Scientist: Our nanobody covers a patch of helix, strand and loop, mostly near the C-terminus of the ribonuclease VapC from Halococcus.

The target sequence is: MICIDSNVWIYYLDATTPEHDRVRAPMRSALAERSVFVNAVVPLEVTHYLTKRRTGDESFVERFIGLETLTVEALDLNAVRRAHELLTEHPHLGIGGRDASLVAAMERRGVDDLWTHDTGLKRLGERLEWLVVTDPVEDS

The starting binder is: QVQLVESGGGLVQAEGSLRLSCLVSGDIPSSYYWGWYRQAPGKQREFVARIKSDGKIMYADSVRGRFTISKDNSKKTLYLQMGSLQPEDTAVYYCRLTGLNSYWGQGTQVTVSS

Predicted starting complex, target first:
């Protein structure tokens, strides 16, 4: 099971981004071969981005939300408390509350493999033993 | 197709040493984590040590100062030099290579007798 951050989703789903061609093949392979994990923040961010781009095709958003391989972890108060602990334990990495919430969800479900282009999350992967961070934009 | 084959496990007395090797067949990606994990009977698999493709190394606190991870890129081989071994180090040791894909070896048994 792999966790895919919002920036990687956006680069994959929006062909006008410079990063699209770098993530297209790895994303296509991952969606075909692996179970995908996110917390609720990720689809909220992705759908907000797609709505603002005004693609004019509501079915595109519905197809993203309806992906059968996608497991979405709820953001509850226990996840918020754990995210707060992570922020306190790892100051000055450039991670925000949303980054910490995603890592807290991964930790709770035993998901260790994260795809992101976020520099702060890549630094967090250098601090947490269990967290493996891959940047498909740079690593493709 | 990347395959990982561990070797160098065995039976050793407490305070002894072993050197594990992990040979990769196939192409190693340009960006990766390459590391060792272990699983004792009835326990969860746990992190031991890893090298990133940029040369950064991390150790679990339980092995820091006793174990040394290294690699030889020309031989496509990862090493774990294990010193001051204790009975608590008894486990199956697994090699893992992680990039856009994640690969595991089959494991090698390490048994430390008291």
């Amino acid at each position: 099971m792999i966790c895919i951050d919002s920036n990687v989703w956006i680069y994959y789903l929006d062909a006008t981004t410079p990063e699209h061609d770098r993530v297209r093949a790895p994303m296509r392979s991952a969606l075909a071969e692996r179970s995908v994990f996110v917390n609720a923040v990720v689809p909220l961010e992705v759908t907000h981005y797609l709505t603002k781009r005004r693609t004019g095709d509501e079915s595109f958003v519905e197809r993203f939300i309806g992906l059968e391989t996608l497991t979405v972890e709820a953001l509850d108060l226990n996840a918020v408390r754990r995210a707060h602990e992570l922020l306190t334990e790892h100051p000055h990495l450039g991670i925000g509350g949303r980054d910490a919430s995603l890592v807290a969800a991964m930790e709770r479900r035993g998901v260790d493999d994260l795809w992101t282009h976020d520099t702060g999350l890549k630094r967090l992967g250098e601090r947490l033993e269990w967290l493996v961070v891959t940047d498909p934009v740079e690593d493709s | 197709q990347v395959q990982l084959v561990e070797s160098g496990g065995g039976l050793v007395q407490a305070e002894g040493s072993l050197r594990l090797s992990c040979l990769v067949s196939g192409d190693i990606p340009s960006s990766y984590y390459w590391g060792w994990y272990r699983q004792a009977p009835g326990k969860q698999r746990e992190f031991v040590a890893r090298i990133k493709s940029d040369g950064k190394i991390m150790y679990a606190d339980s092995v820091r100062g006793r174990f040394t991870i290294s690699k030889d890129n020309s031989k496509k081989t990862l090493y774990l030099q294990m010193g001051s071994l204790q009975p608590e180090d008894t486990a199956v040791y697994y090699c893992r290579l992680t990039g856009l894909n994640s690969y595991w070896g089959q494991g090698t048994q390490v048994t430390v007798s008291s």

Colleague: Structures and binding outcomes here are all computed predictions, not measurements. Numbering runs sequentially along each chain, without an antibody scheme.

Scientist: In the binder's CDR3, R96 forms a salt bridge with target D112. Does R96W strengthen the binder's hold?

Colleague: No, predicted binding gets much weaker. Tryptophan rests against target V132, which probably cannot make up for the lost charge pair.

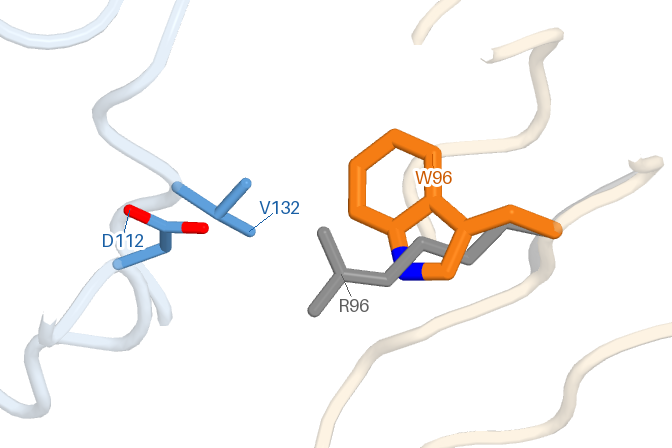
R96W beside target D112 and V132, with the old side chain gray, the new one orange and target residues blue. In every panel, a dashed line is a polar contact in that particular model; a bond that most other predictions lack is treated as absent in the text.

Scientist: Binder K56, in CDR2, pairs with target E126, and CDR3's T98 touches target V132. What happens if we go with K56Y and T98H?

Colleague: Predicted binding weakens. Tyrosine hydrogen-bonds to the target's E126 backbone, and histidine to its D113. Losing the salt bridge may outweigh both, but either mutation could be responsible.

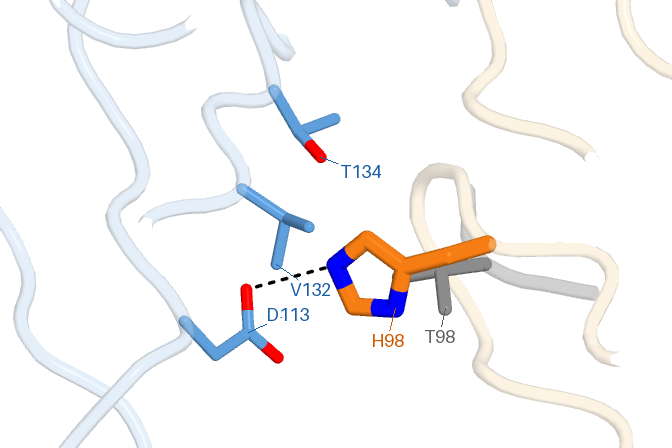
T98H with target D113, V132 and T134.

Scientist: CDR1's S31 hydrogen-bonds to target D139. If I introduce S31D, plus R96Q at the bridge to target D112, does binding go down?

Colleague: Yes, it drops sharply in the prediction, with no reliable binding pose. Both mutations make the binder more negative, which plausibly suits these acidic partners poorly.

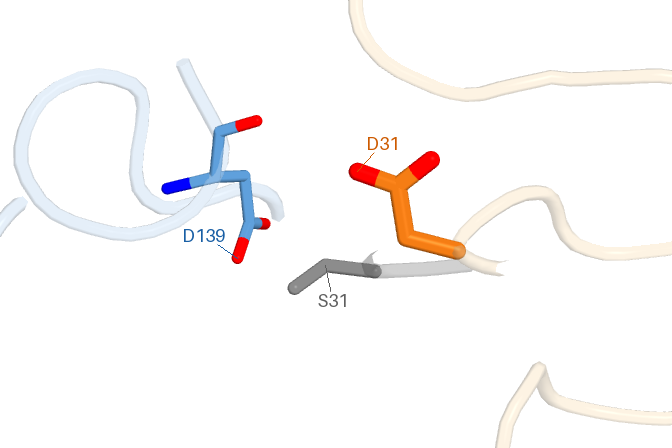
S31D with target D139.

Scientist: CDR3's S102 only grazes target D113. Does binding get worse or better with S102K?

Colleague: Much worse, the prediction says. Lysine bridges to target D112 but approaches the positive target R34, and binder S31 loses its hydrogen bond. Repulsion or crowding may be the cause.

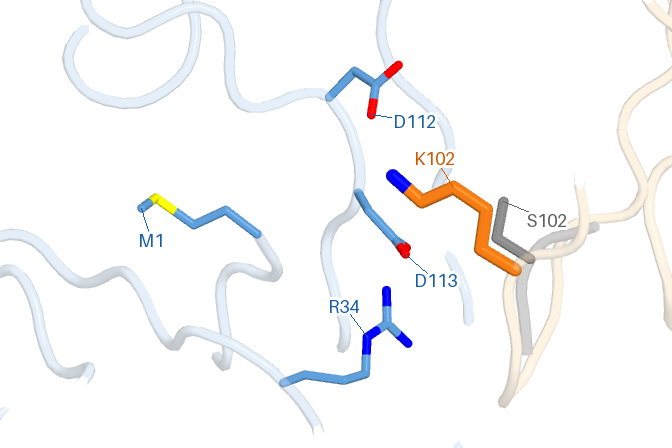
S102K with target R34, D112 and D113.

Scientist: CDR3's L100 nestles among target P26, W115, P136 and S140. Would L100Y be a stronger or weaker candidate?

Colleague: Far weaker, it seems, with no dependable pose predicted. This largely nonpolar site may fit leucine but not a longer, polar-tipped ring.

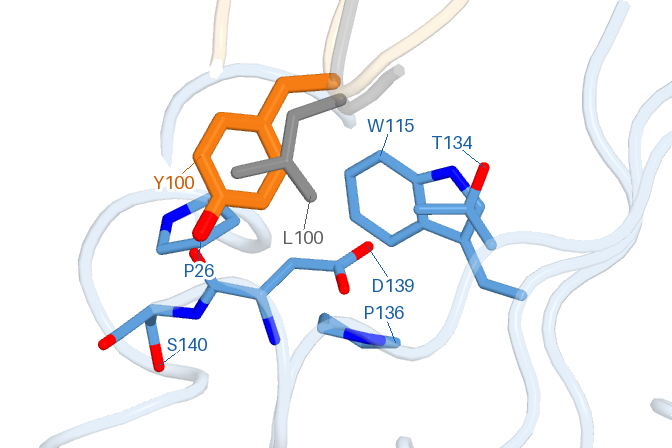
L100Y with target P26, W115, P136 and S140.

Scientist: Back to binder S102 and its faint contact with target D113. Does S102T strengthen the hold?

Colleague: Yes, it strengthens predicted binding and becomes the baseline. Threonine hydrogen-bonds to target D113, perhaps because its methyl branch orients the hydroxyl while adding little bulk.

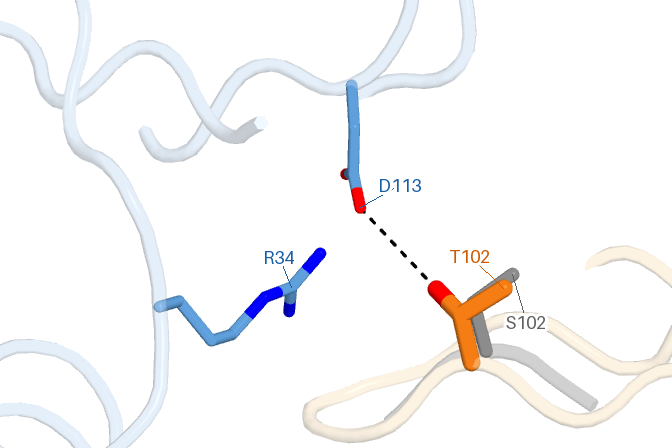
S102T with target R34 and D113.

Scientist: CDR1's Y33 touches target V132 and V133, bonding to the latter's backbone, while CDR2's K52 bridges to target E126. What happens with Y33H and K52N?

Colleague: Predicted binding improves, and both join the baseline. Histidine keeps the backbone bond, asparagine just brushes target G125, and binder R50 gains contact with target V132. The salt bridge and binder S31's hydrogen bond disappear, so the contacts don't readily explain the gain, and neither mutation can take sole credit.

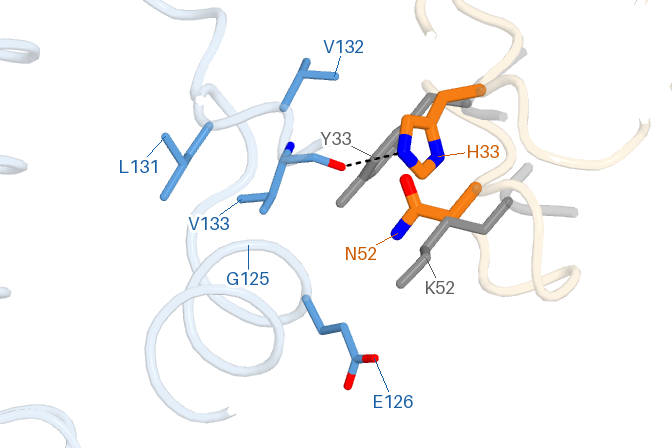
Y33H and K52N with target G125, E126, V132 and V133.

Scientist: Binder K56 now leans on target E126, and binder T102 hydrogen-bonds to target R34 and D113. If I introduce K56A and T102W, does binding go down?

Colleague: Yes, computed binding drops steeply. Alanine makes no lasting contact, and tryptophan lies against target I2 and R34 without those hydrogen bonds. Either loss could matter.

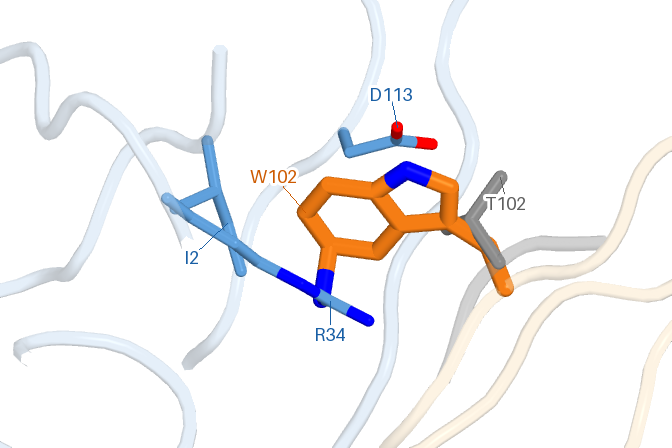
T102W with target I2, R34 and D113.

Scientist: Binder L100 now touches target D139 alongside its earlier partners. Is L100Y worse or better on this baseline?

Colleague: Much worse, most likely, as the prediction again finds no settled pose. The mutations carried forward apparently do nothing to accommodate tyrosine.

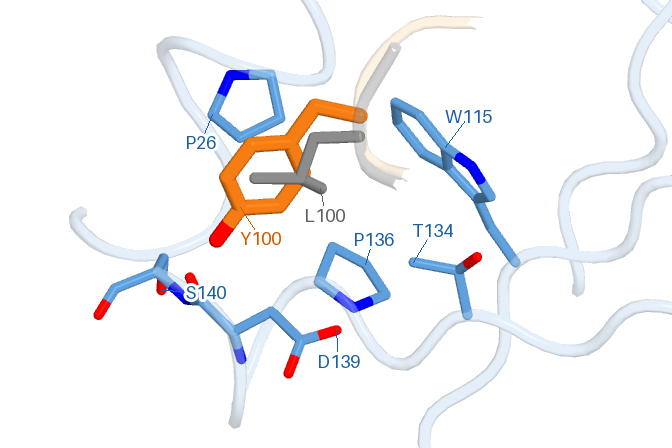
L100Y with target P26, W115, P136 and D139.

Scientist: In this round, binder R96 pairs with both target D112 and D113. Would R96F be a stronger or weaker candidate?

Colleague: Far weaker, by the prediction, and without a trustworthy pose. Like tryptophan and glutamine, phenylalanine lacks the positive charge these aspartates seem to favor.

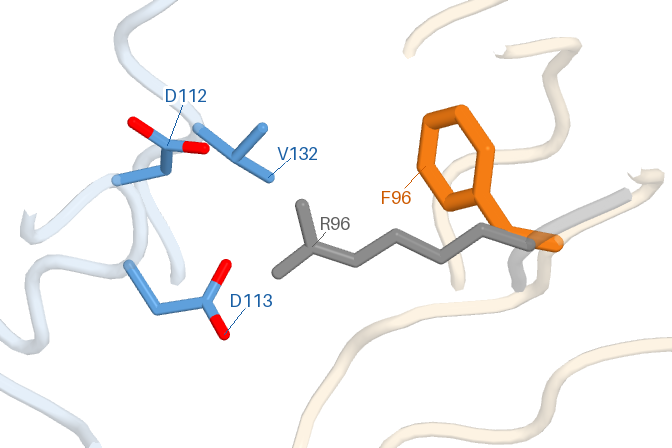
R96F with target D112, D113 and V132.

Scientist: CDR2's D54 sits near target E126, another negative charge. Does D54T strengthen the hold?

Colleague: Yes, modelled binding strengthens, and D54T enters the baseline. Threonine and binder N52 both touch and hydrogen-bond to target E126. Exchanging a repelling charge for a neutral hydrogen-bond donor probably explains it.

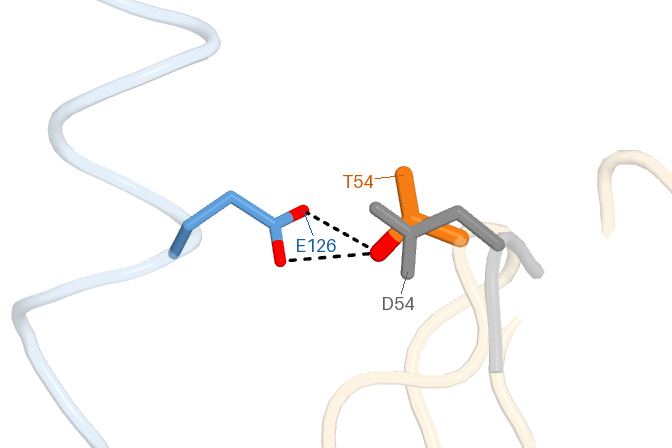
D54T with target E126.

Scientist: CDR2's R50 hydrogen-bonds to the target backbone at E129 and L131 and touches target V132. What happens with R50W?

Colleague: Predicted binding gets much weaker. Tryptophan holds only target E129, and binder H33 and N52 lose their hydrogen bonds. A rigid ring with one donor presumably cannot span the backbone as arginine does.

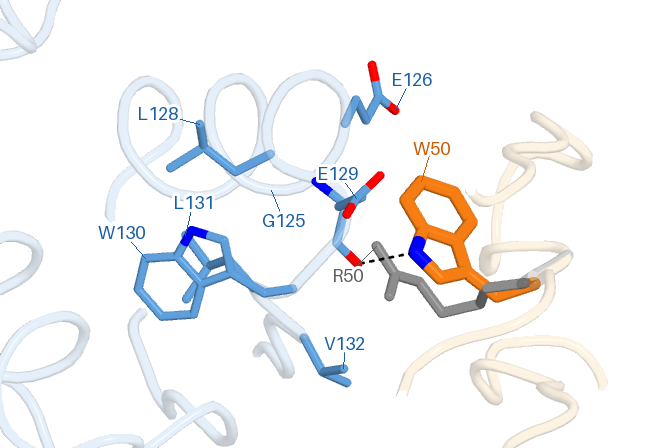
R50W with target E129, L131 and V132.

Scientist: Binder S31 still rests against target D139. If I introduce S31K, does binding go down?

Colleague: Yes, it drops in the prediction. Lysine touches the same aspartate without forming a salt bridge, and the contacts leave the decline unexplained.

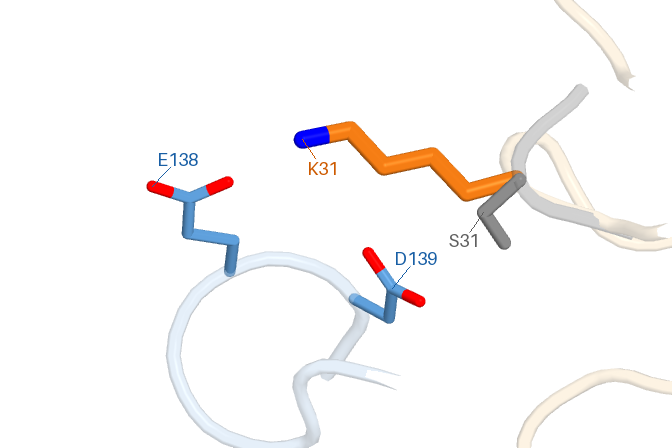
S31K with target E138 and D139.

Scientist: In CDR3, T98 contacts target V132, while G99 skims target W115 and T134. Does binding get worse or better with T98A and G99N?

Colleague: Much worse is the expectation. Alanine scarcely reaches target V132, asparagine meets target D139, and binder R96 switches from target D112 to D113. Lost packing or lost glycine flexibility may shift the loop.

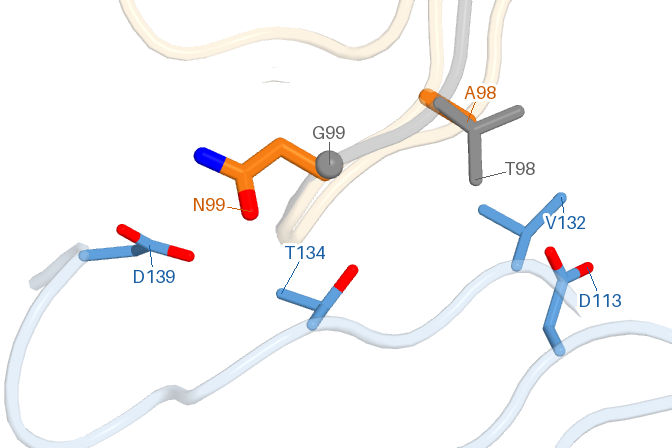
T98A and G99N with target D113, V132, T134 and D139.

Scientist: Binder R96 bridges to target D112, and binder L100 sits by target P26 and W115. Would R96Y with L100Y be a stronger or weaker candidate?

Colleague: Far weaker, it seems, with no convincing pose computed. That fits earlier rounds, where changing either position alone is costly.

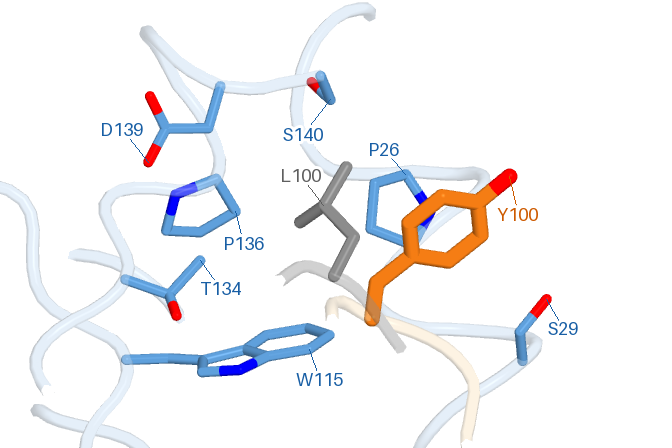
L100Y with target P26, W115 and P136.

Scientist: Take binder T98 and G99 again, one against target V132, the other near target W115 and T134. Does T98K with G99A strengthen the hold?

Colleague: No, predicted binding gets much weaker, and the pose is too uncertain to read contacts from. This stretch may lack room for larger residues, though the two effects can't be separated.

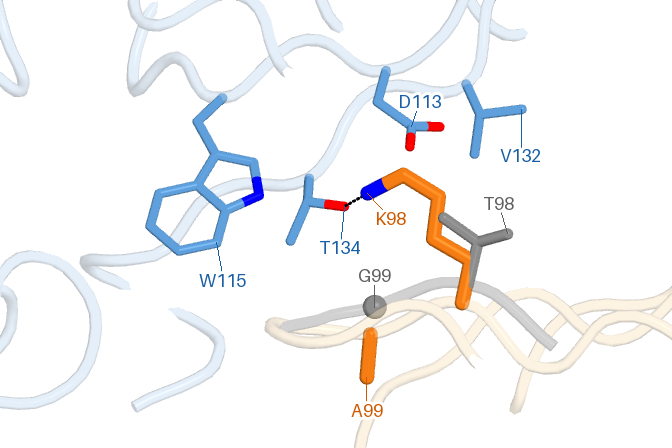
T98K and G99A with target D113, W115, V132 and T134.

Scientist: CDR2's M58 lies along target E126 through E129, and binder L100 touches target P26, W115, P136, D139 and S140. What happens with M58F and L100Y?

Colleague: Modelled binding weakens greatly. Phenylalanine keeps methionine's partners, but tyrosine retains only target P26 and W115. L100Y is the likelier cause, given how it fares alone.

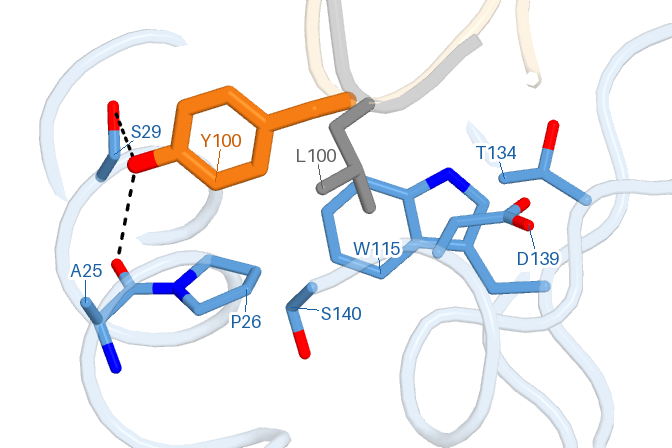
L100Y with target P26, W115, D139 and S140.

Scientist: Which design comes out best overall?

Colleague: The one carrying Y33H, K52N, D54T and S102T. It is predicted to bind far better than the start, with a confidently modelled interface.

Its sequence is: QVQLVESGGGLVQAEGSLRLSCLVSGDIPSSYHWGWYRQAPGKQREFVARINSTGKIMYADSVRGRFTISKDNSKKTLYLQMGSLQPEDTAVYYCRLTGLNTYWGQGTQVTVSS

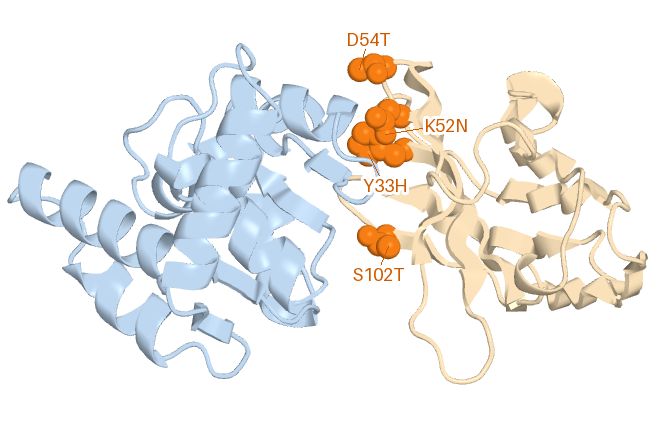
The whole final complex, with the target pale blue, the binder pale orange and side chains that differ from the start as orange spheres.

Scientist: So what does this target want from a binder?

Colleague: The predictions favor three binder anchors: arginine at 96 to pair with target D112, arginine at 50 to bond to the target backbone at E129 and L131, and leucine at 100 against target P26, W115 and P136.

Around them, they favor compact polar side chains: threonine at 102 for target D113, and threonine at 54 for target E126. Histidine at 33 and asparagine at 52 are supported as a pair. Serine at 31 is worth keeping, as are binder K56, T98 and G99, though the evidence for those three comes only from combined mutations.

They disfavor aromatic replacements for the anchors, a negative charge at binder position 54, and long side chains at 102. Although the patch is acidic, adding positive charge is not enough, since lysine at binder position 31 or 102 lowers predicted binding.